Q: How does a small protein grip a site that combines an exposed strand edge, aromatic side chains and scattered charges?

A: Such a site offers backbone hydrogen bonds, nonpolar surface and salt bridges, and a binder has to place its partners for these all at once. Here the target is endoribonuclease YbeY from the PVC group of bacteria. All structures and binding effects that follow are computed predictions, not measurements.

Q: The target sequence is: MKIQLHNPQTKHPLNLPAIQQLATWLGAHIQSLQQPWGEITLLLTDDSGITHYNQQYFAKNQPTDVISFRHDPIPGEPNQLTGDLIINIQRAHQEGTQRGDRDFELAFYIAHGFDHLNGATDETPQKRNAMHRREKKWLQQANELNLTTQLFQSEH

The starting minibinder, our first reference, is: MASRRILRFFRVGEGNVEGFLFAESSPNNAYVFYVLESEVDEFIEKIRKKYPNLEVILDFLLQ

Here is the predicted structure of the unmutated complex.
Amino acid sequence: MKIQLHNPQTKHPLNLPAIQQLATWLGAHIQSLQQPWGEITLLLTDDSGITHYNQQYFAKNQPTDVISFRHDPIPGEPNQLTGDLIINIQRAHQEGTQRGDRDFELAFYIAHGFDHLNGATDETPQKRNAMHRREKKWLQQANELNLTTQLFQSEH
Amino acid sequence: MASRRILRFFRVGEGNVEGFLFAESSPNNAYVFYVLESEVDEFIEKIRKKYPNLEVILDFLLQ
């Protein structure tokens, strides 16, 4: 599994090495679905950037926190799953500041994205609760390893 | 009744489309399939067997 970061947003300075380390750790914890994982791309964007994807593919003209695309293997290429996680940094910063921990909010968005790539769904209350519990366990473990801190650079 | 699934198709190159499959109740997460345009009908029937409550939108045929 290879994690690639793209950060086109400029609203909030990020610690990309720290985000890379957290995403790599979380990616190692997702369960393989009978096929190995290839590349997973994290697109670190803002309200405007994520709304474009939400409108284009889901017909929703509104921002959201995370979008996930899980790609089946392309015929004639390696038999690997690939994926895209579109992460709203602007919302993570805003909601995380209100909750008192912006780094943890961003870590949660990333974990939630990986949980979906692994096949989890939140279409029922039971499934949503199962996702939340599993992601909370992952994040508690990551936090004990100091992987959920300093994801944002310091601001004044 | 089970949650409705939506399957949308967009053109991504000559003779190829991408299918985006998602639950209407969870519209931020999609499975993406790379499909030959000539095979779209067969692919739809395969998906419909798994998800009988399926809406198909052929976006590459819309304006």
């Amino acid at each position: 599994m290879k994690i690639q970061l793209h950060n086109p947003q400029t609203k909030h300075p990020l610690n990309l090495p720290a985000i890379q380390q957290l995403a790599t750790w979380l990616g190692a914890h997702i369960q393989s679905l009978q096929q190995p994982w290839g590349e997973i791309t994290l697109l670190l964007t803002d309200d405007s950037g994520i709304t474009h994807y939400n409108q284009q593919y889901f017909a929703k003209n509104q921002p959201t926190d995370v979008i996930s695309f899980r790609h089946d293997p392309i015929p004639g290429e390696p038999n690997q799953l690939t994926g895209d996680l579109i992460i709203n940094i602007q919302r993570a910063h805003q909601e995380g500041t209100q909750r008192g921990d912006r780094d943890f909010e961003l870590a949660f968005y990333i974990a939630h994205g990986f949980d979906h790539l692994n096949g989890a769904t939140d279409e029922t209350p039971q499934k949503r609760n199962a996702m939340h519990r599993r992601e909370k366990k992952w994040l508690q473990q990551a936090n004990e390893l100091n992987l959920t801190t300093q994801l944002f650079q310091s601001e004044h | 009744m089970a949650s409705r699934r939506i399957l949308r198709f967009f053109r991504v190159g000559e003779g190829n489309v991408e299918g985006f499959l998602f639950a209407e109740s969870s519209p931020n997460n999609a499975y993406v399939f790379y499909v030959l345009e000539s095979e779209v009908d067969e692919f739809i029937e395969k998906i419909r067997k798994k998800y009988p409550n399926l809406e198909v939108i052929l976006d590459f045929l819309l304006q």

How do they meet?

A: The binder's third strand and the loop before it pair with the target's strand edge, with N28, A30 and V32 bonding to the backbone of target S68, R70 and D72. Binder F10, F20 and F22 lie against a target patch formed by Y57, F58 and F69.

Q: The first candidate is F20L+S26P. How does it fare?

A: It is a far poorer predicted binder, with no reliable docked structure. In the reference, F20 on the second strand touches target Y57 and F69, and loop residue S26 hydrogen-bonds to target D122. Leucine removes the ring and proline the hydroxyl; either could matter.

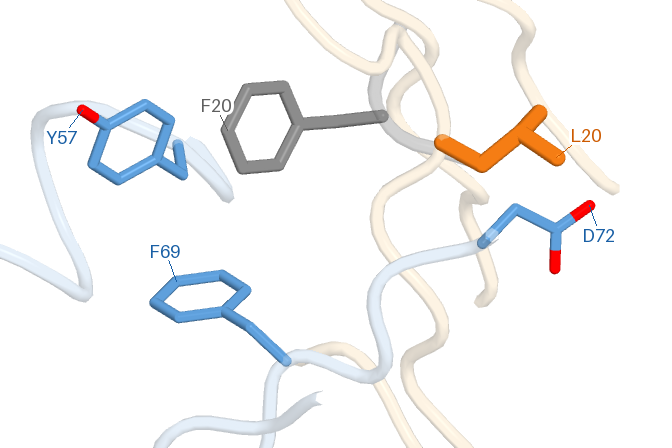
F20L is overlaid on the reference pose near target Y57, F69 and D72, with the old side chain gray, the new one orange and target residues blue. These views use one predicted model apiece and draw its polar contacts as dashes; the text goes by what most predictions agree on, which may be fewer bonds.

Q: What about R5Y+V32L?

A: The calculation strongly disfavors it and cannot settle on a complex. Tyrosine cannot replace the salt bridge from first-strand R5 to target E123. V32 rests on target F69 and H71, and leucine, which is longer and less inclined to form strands, may fit there less well.

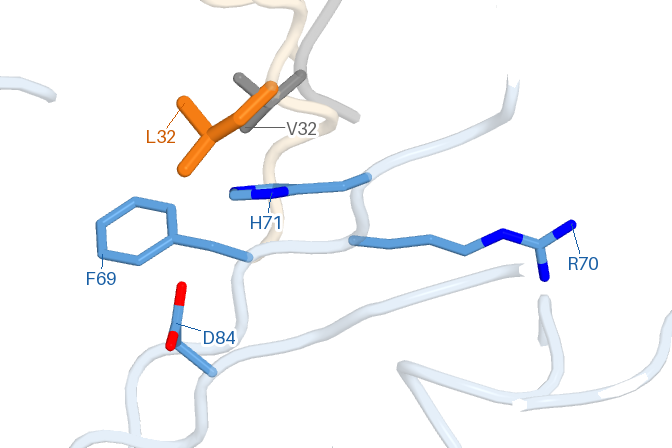
V32L is shown with target F69, R70, H71 and D84.

Q: And F22L+V32I?

A: These swaps are predicted to weaken binding greatly. With no dependable pose, the cause is uncertain. Second-strand F22 gives up the ring that meets target F58, while isoleucine keeps valine's branching but adds bulk at the paired strand.

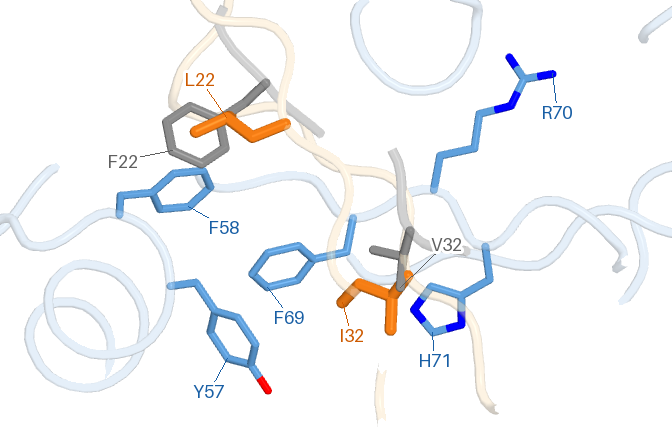
V32I and F22L appear beside target Y57, F58, F69, R70 and H71.

Q: What does F20L+N28A+Y31G+Y34R do?

A: It gives a much poorer predicted binder whose placement is unresolved. Besides F20's ring, it removes the N28 amide that bonds to target N54, and the tyrosines lying on target R70 and I74. Glycine in mid-strand may also loosen the binder's fold.

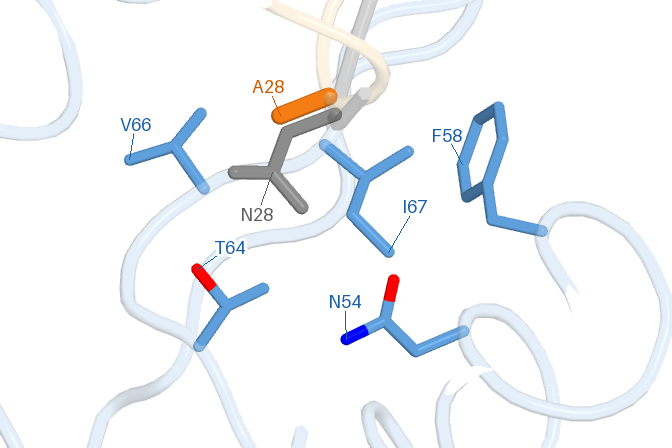
N28A is drawn with target N54, F58, T64, V66 and I67.

Q: How does R5K+F22Y+S26Y+N28G compare?

A: Predicted binding is about unchanged, so the reference stays. K5 keeps the salt bridge to target E123, and Y22 still meets target F58. Y26 trades the hydrogen bond to target D122 for one to R128, and lies against D122 and E123. G28 retains the backbone bond to target S68 but loses N54 and T64, while binder R8 lets go of target Y57's backbone. Gains and losses may cancel.

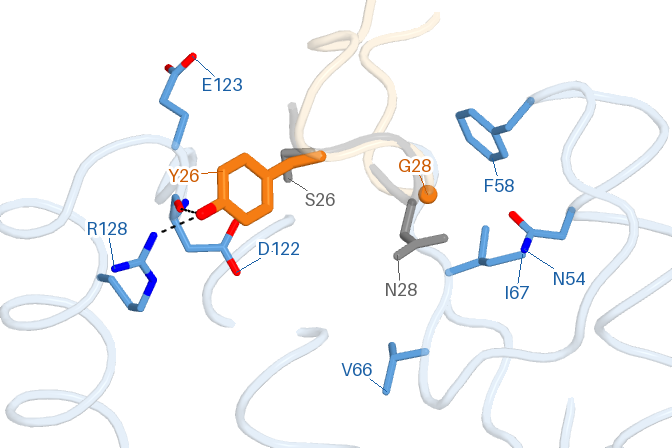
N28G and S26Y are shown among target N54, F58, D122, E123 and R128.

Q: What happens with A30L+Y31I?

A: Binding is predicted to weaken sharply, and no credible complex emerges. A30 tucks its methyl against target F58 and F69 while its backbone pairs with the target strand, so leucine may force the strands apart. Isoleucine also removes the flat face that Y31 offers target R70.

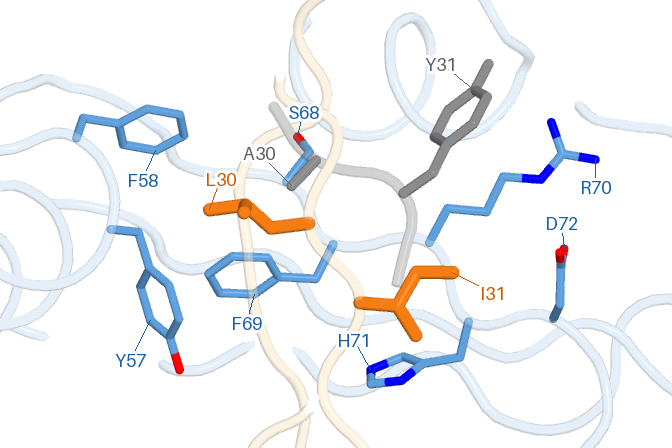
A30L and Y31I are seen with target F58, S68, F69 and R70.

Q: And R8Y+N29V?

A: This pair is heavily disfavored by the calculation, leaving no trustworthy pose. In the reference, first-strand R8 hydrogen-bonds to target Y57's backbone, and N29 begins the third strand against target H116. Both become less polar, but their effects cannot be separated.

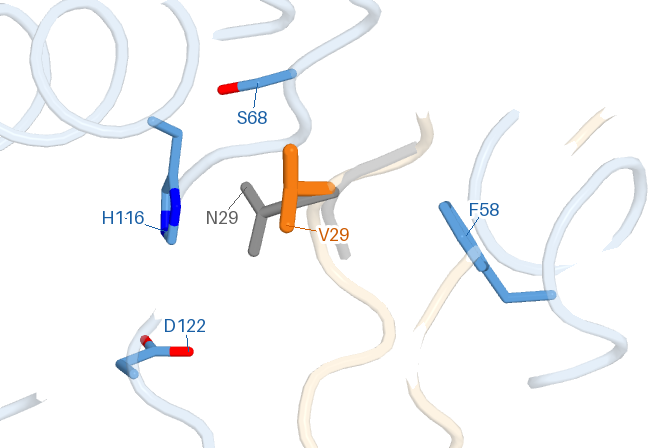
N29V is pictured near target F58, S68, H116 and D122.

Q: What is the call on S3N+P27Y?

A: It is a poorer predicted binder. Either residue at binder position 3 only grazes target E123. Loop residue P27 sits against target F58 and K60; tyrosine keeps K60 and hydrogen-bonds to target Q62, but leaves F58. Binder N28 also loses its bond to target N54. Proline's rigidity may help shape this loop.

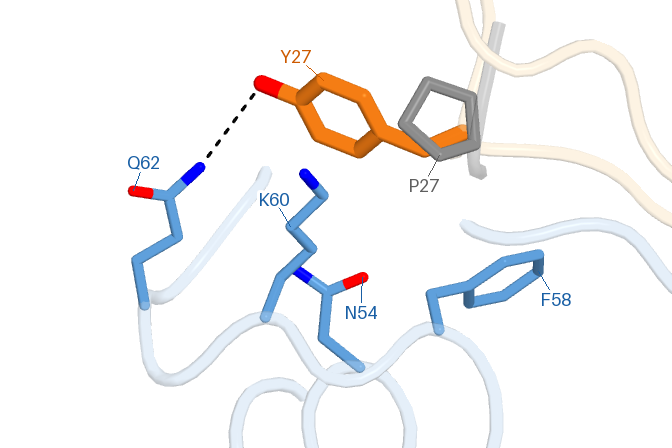
P27Y is shown with target N54, F58, K60 and Q62.

Q: How about F22L+S25V+Y31L+F33Y?

A: The calculation disfavors it by a wide margin and finds no convincing arrangement. The rings facing target F58 and R70 both become leucine, which plausibly costs packing. Loop residue S25 hardly reaches target E123, and F33, against target D72, gains just a hydroxyl, though neither swap can be cleared.

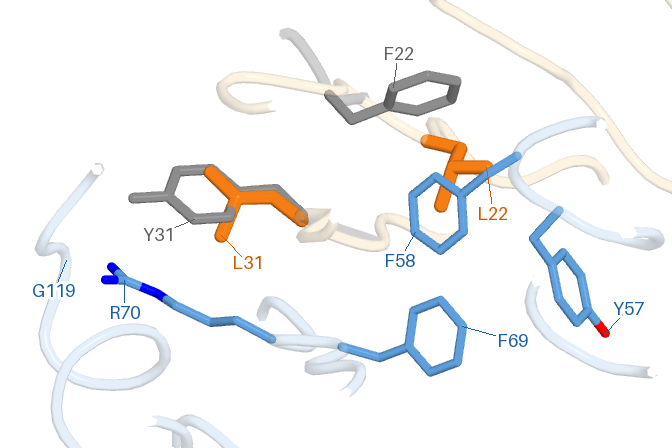
F22L and Y31L are overlaid on the reference pose near target F58, F69 and R70.

Q: What comes of N28G+Y34H?

A: It is a better predicted binder and becomes the reference. G28 keeps the backbone bond to target S68 while giving up N54 and T64, and H34 takes over tyrosine's contact with target I74. Binder R8 again loses its bond to target Y57. These contacts do not explain the gain. Glycine may ease the turn into the third strand, but neither swap is tested alone.

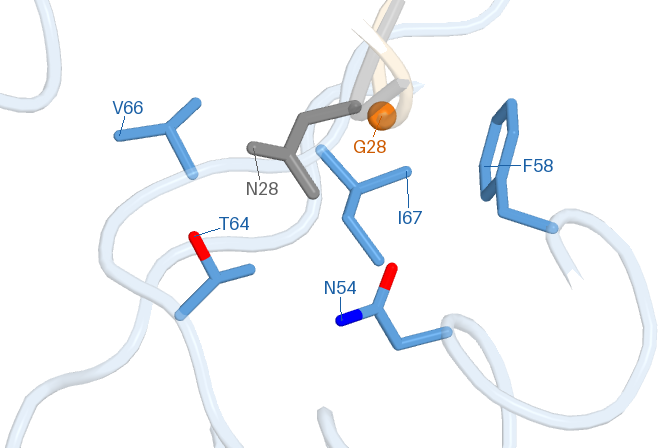
N28G appears beside target N54, F58, T64, V66 and I67.

Q: From that reference, what does F10Y+N29A do?

A: It is predicted to weaken binding. On the first strand, Y10 stays against target Y57 and adds a hydrogen bond to target Q56's backbone; binder A23 and S26 also gain packing. A29 still touches target H116, but lacks the hydrogen bond that N29 makes to target S68 in this reference. That loss may outweigh the additions.

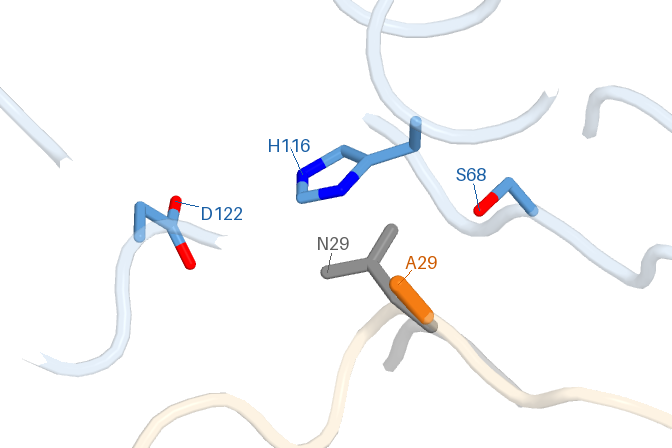
N29A is drawn with target S68, H116 and D122.

Q: And S3V+F22W+Y31L+V32P?

A: This is a far poorer predicted binder, without a well-defined pose. Proline lacks the backbone NH that V32 uses in pairing with the target strand, making it a natural suspect. However, the ring on target F58 also grows, the ring on target R70 disappears, and peripheral S3 turns nonpolar.

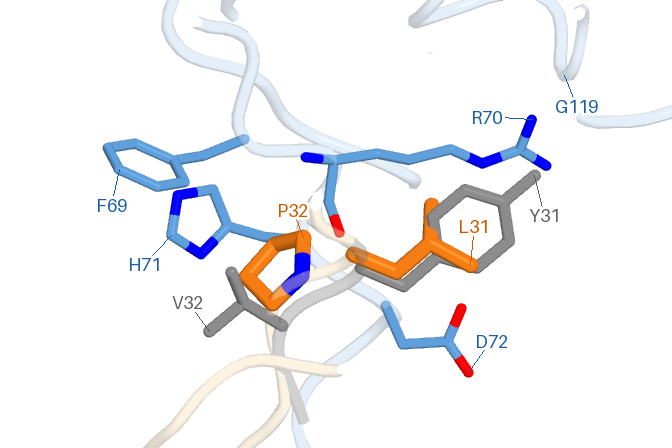
V32P and Y31L are overlaid on the reference pose near target F69, R70, H71 and D72.

Q: What about F20Y+S25E+N29K+V32L?

A: A large drop in binding is predicted, and the docking is uncertain. Lysine replaces the amide bonded to target S68, and leucine again enlarges position 32. E25 could bring a negative charge near target E123, while Y20 adds a hydroxyl by target Y57 and F69. Any of these might contribute.

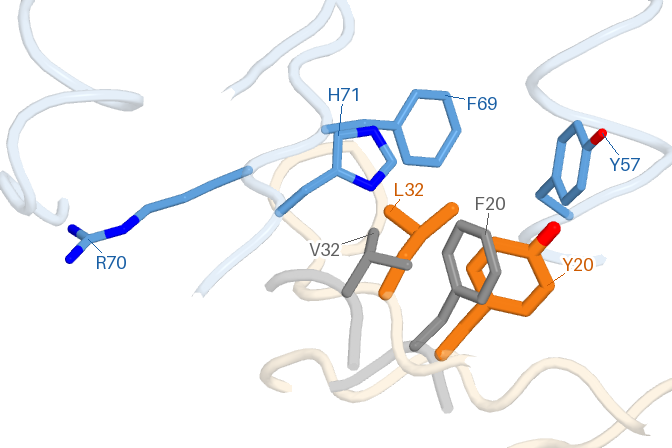
V32L and F20Y are shown with target Y57, F69, R70 and H71.

Q: How does R8Q+F22L+S26P+Y31L fare?

A: It is strongly disfavored by the calculation, with no reliable binding mode. R8 only brushes the target in this reference, so the other swaps look likelier causes. They remove the rings on target F58 and R70 and the hydroxyl bonded to target D122.

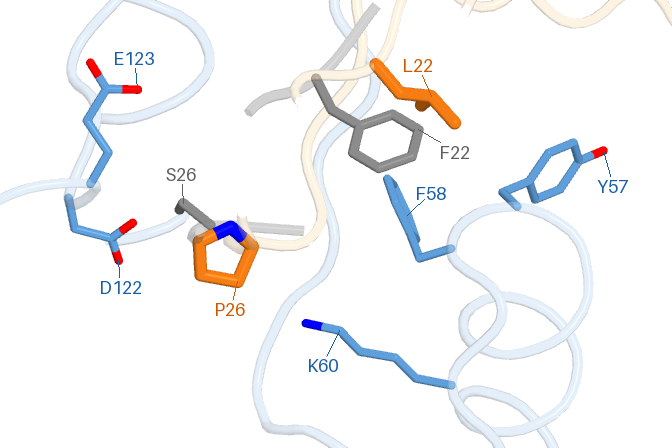
S26P and F22L are seen among target Y57, F58, K60, D122 and E123.

Q: And F22Y+N29V+H34Y+E45R?

A: The result is a poorer predicted binder. Y22 keeps target F58, Y34 reaches target P75 as well as I74, and binder P27 gains target K60. Helix position 45 makes no lasting contact either way. V29 touches target H116 but, like alanine, cannot hydrogen-bond to S68, which suggests that the amide matters. Undoing Y34H could also contribute.

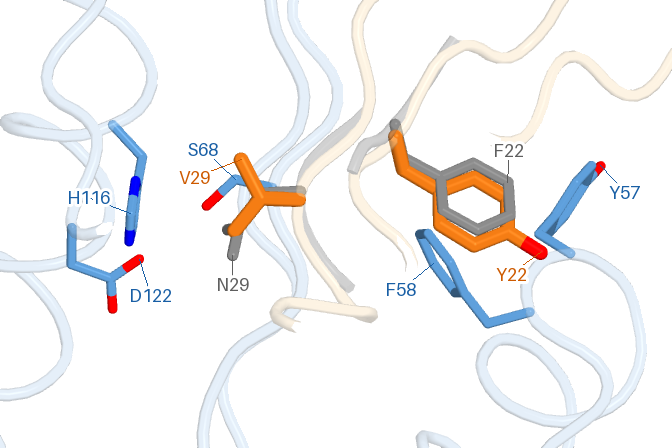
N29V and F22Y are pictured with target Y57, F58, S68, H116 and D122.

Q: What does A2E+R5K+F20H+F22Y do?

A: It is predicted to strengthen binding and becomes the reference. Where A2 has no steady partner, E2 forms a salt bridge with target K127, despite lying near the like-charged E123. K5 keeps its bridge to E123, H20 stays on target Y57 and F69, and Y22 on F58. Binder S3 gains a backbone hydrogen bond to target E123, A23 settles against that residue, and P27 against target K60. Anchoring the binder's N-terminus may help, though no swap is isolated.

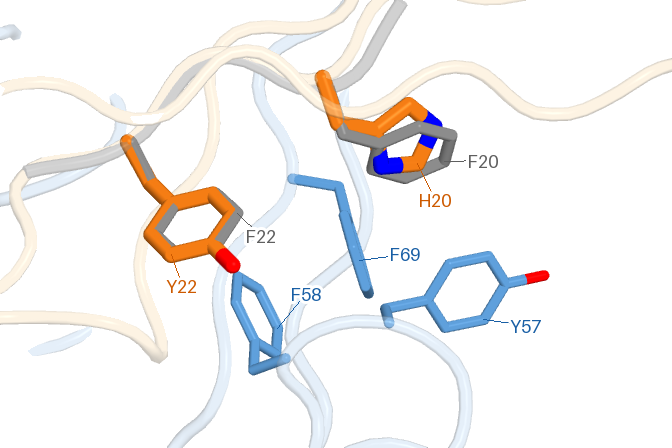
F20H and F22Y appear against target Y57, F58 and F69.

Q: Which design is best overall?

A: That one, which carries A2E+R5K+F20H+F22Y+N28G+Y34H. It is a far better predicted binder than the start, and its interface is modelled with confidence.

Its sequence is: MESRKILRFFRVGEGNVEGHLYAESSPGNAYVFHVLESEVDEFIEKIRKKYPNLEVILDFLLQ

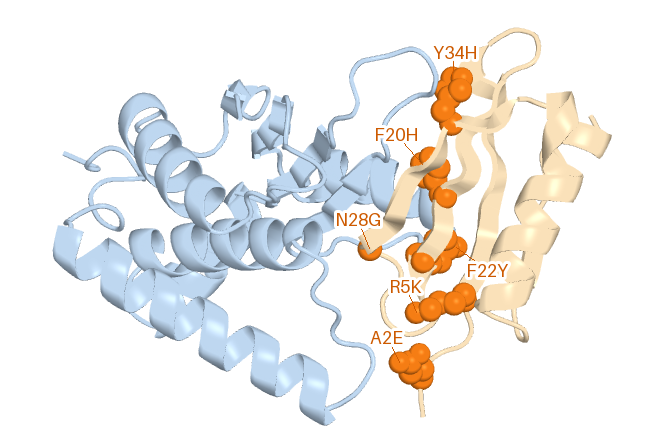
The final complex shows the target in pale blue, the binder in pale orange and the side chains changed from the start as orange spheres.

Q: So what does this target want from a binder?

A: The predictions favor a strand paired with target S68 through D72, with small A30 and V32 facing the aromatic patch. G28 suits the entry to that strand, and N29 offers an amide to target S68 and H116.

They also favor keeping rings: F10, H20 and Y22 on target Y57, F69 and F58, and Y31, F33 and H34 along target R70, D72 and I74. In the loop, P27 meets target F58 and S26 bonds to D122. At the charged rim, the preferred design sets K5 against target E123 and E2 against K127.

The calculation disfavors every candidate that enlarges position 30, or replaces V32, N29 or Y31, or puts leucine at 20 or 22, or proline at 26. Those swaps always come with others, so they are patterns to avoid rather than proven individual causes.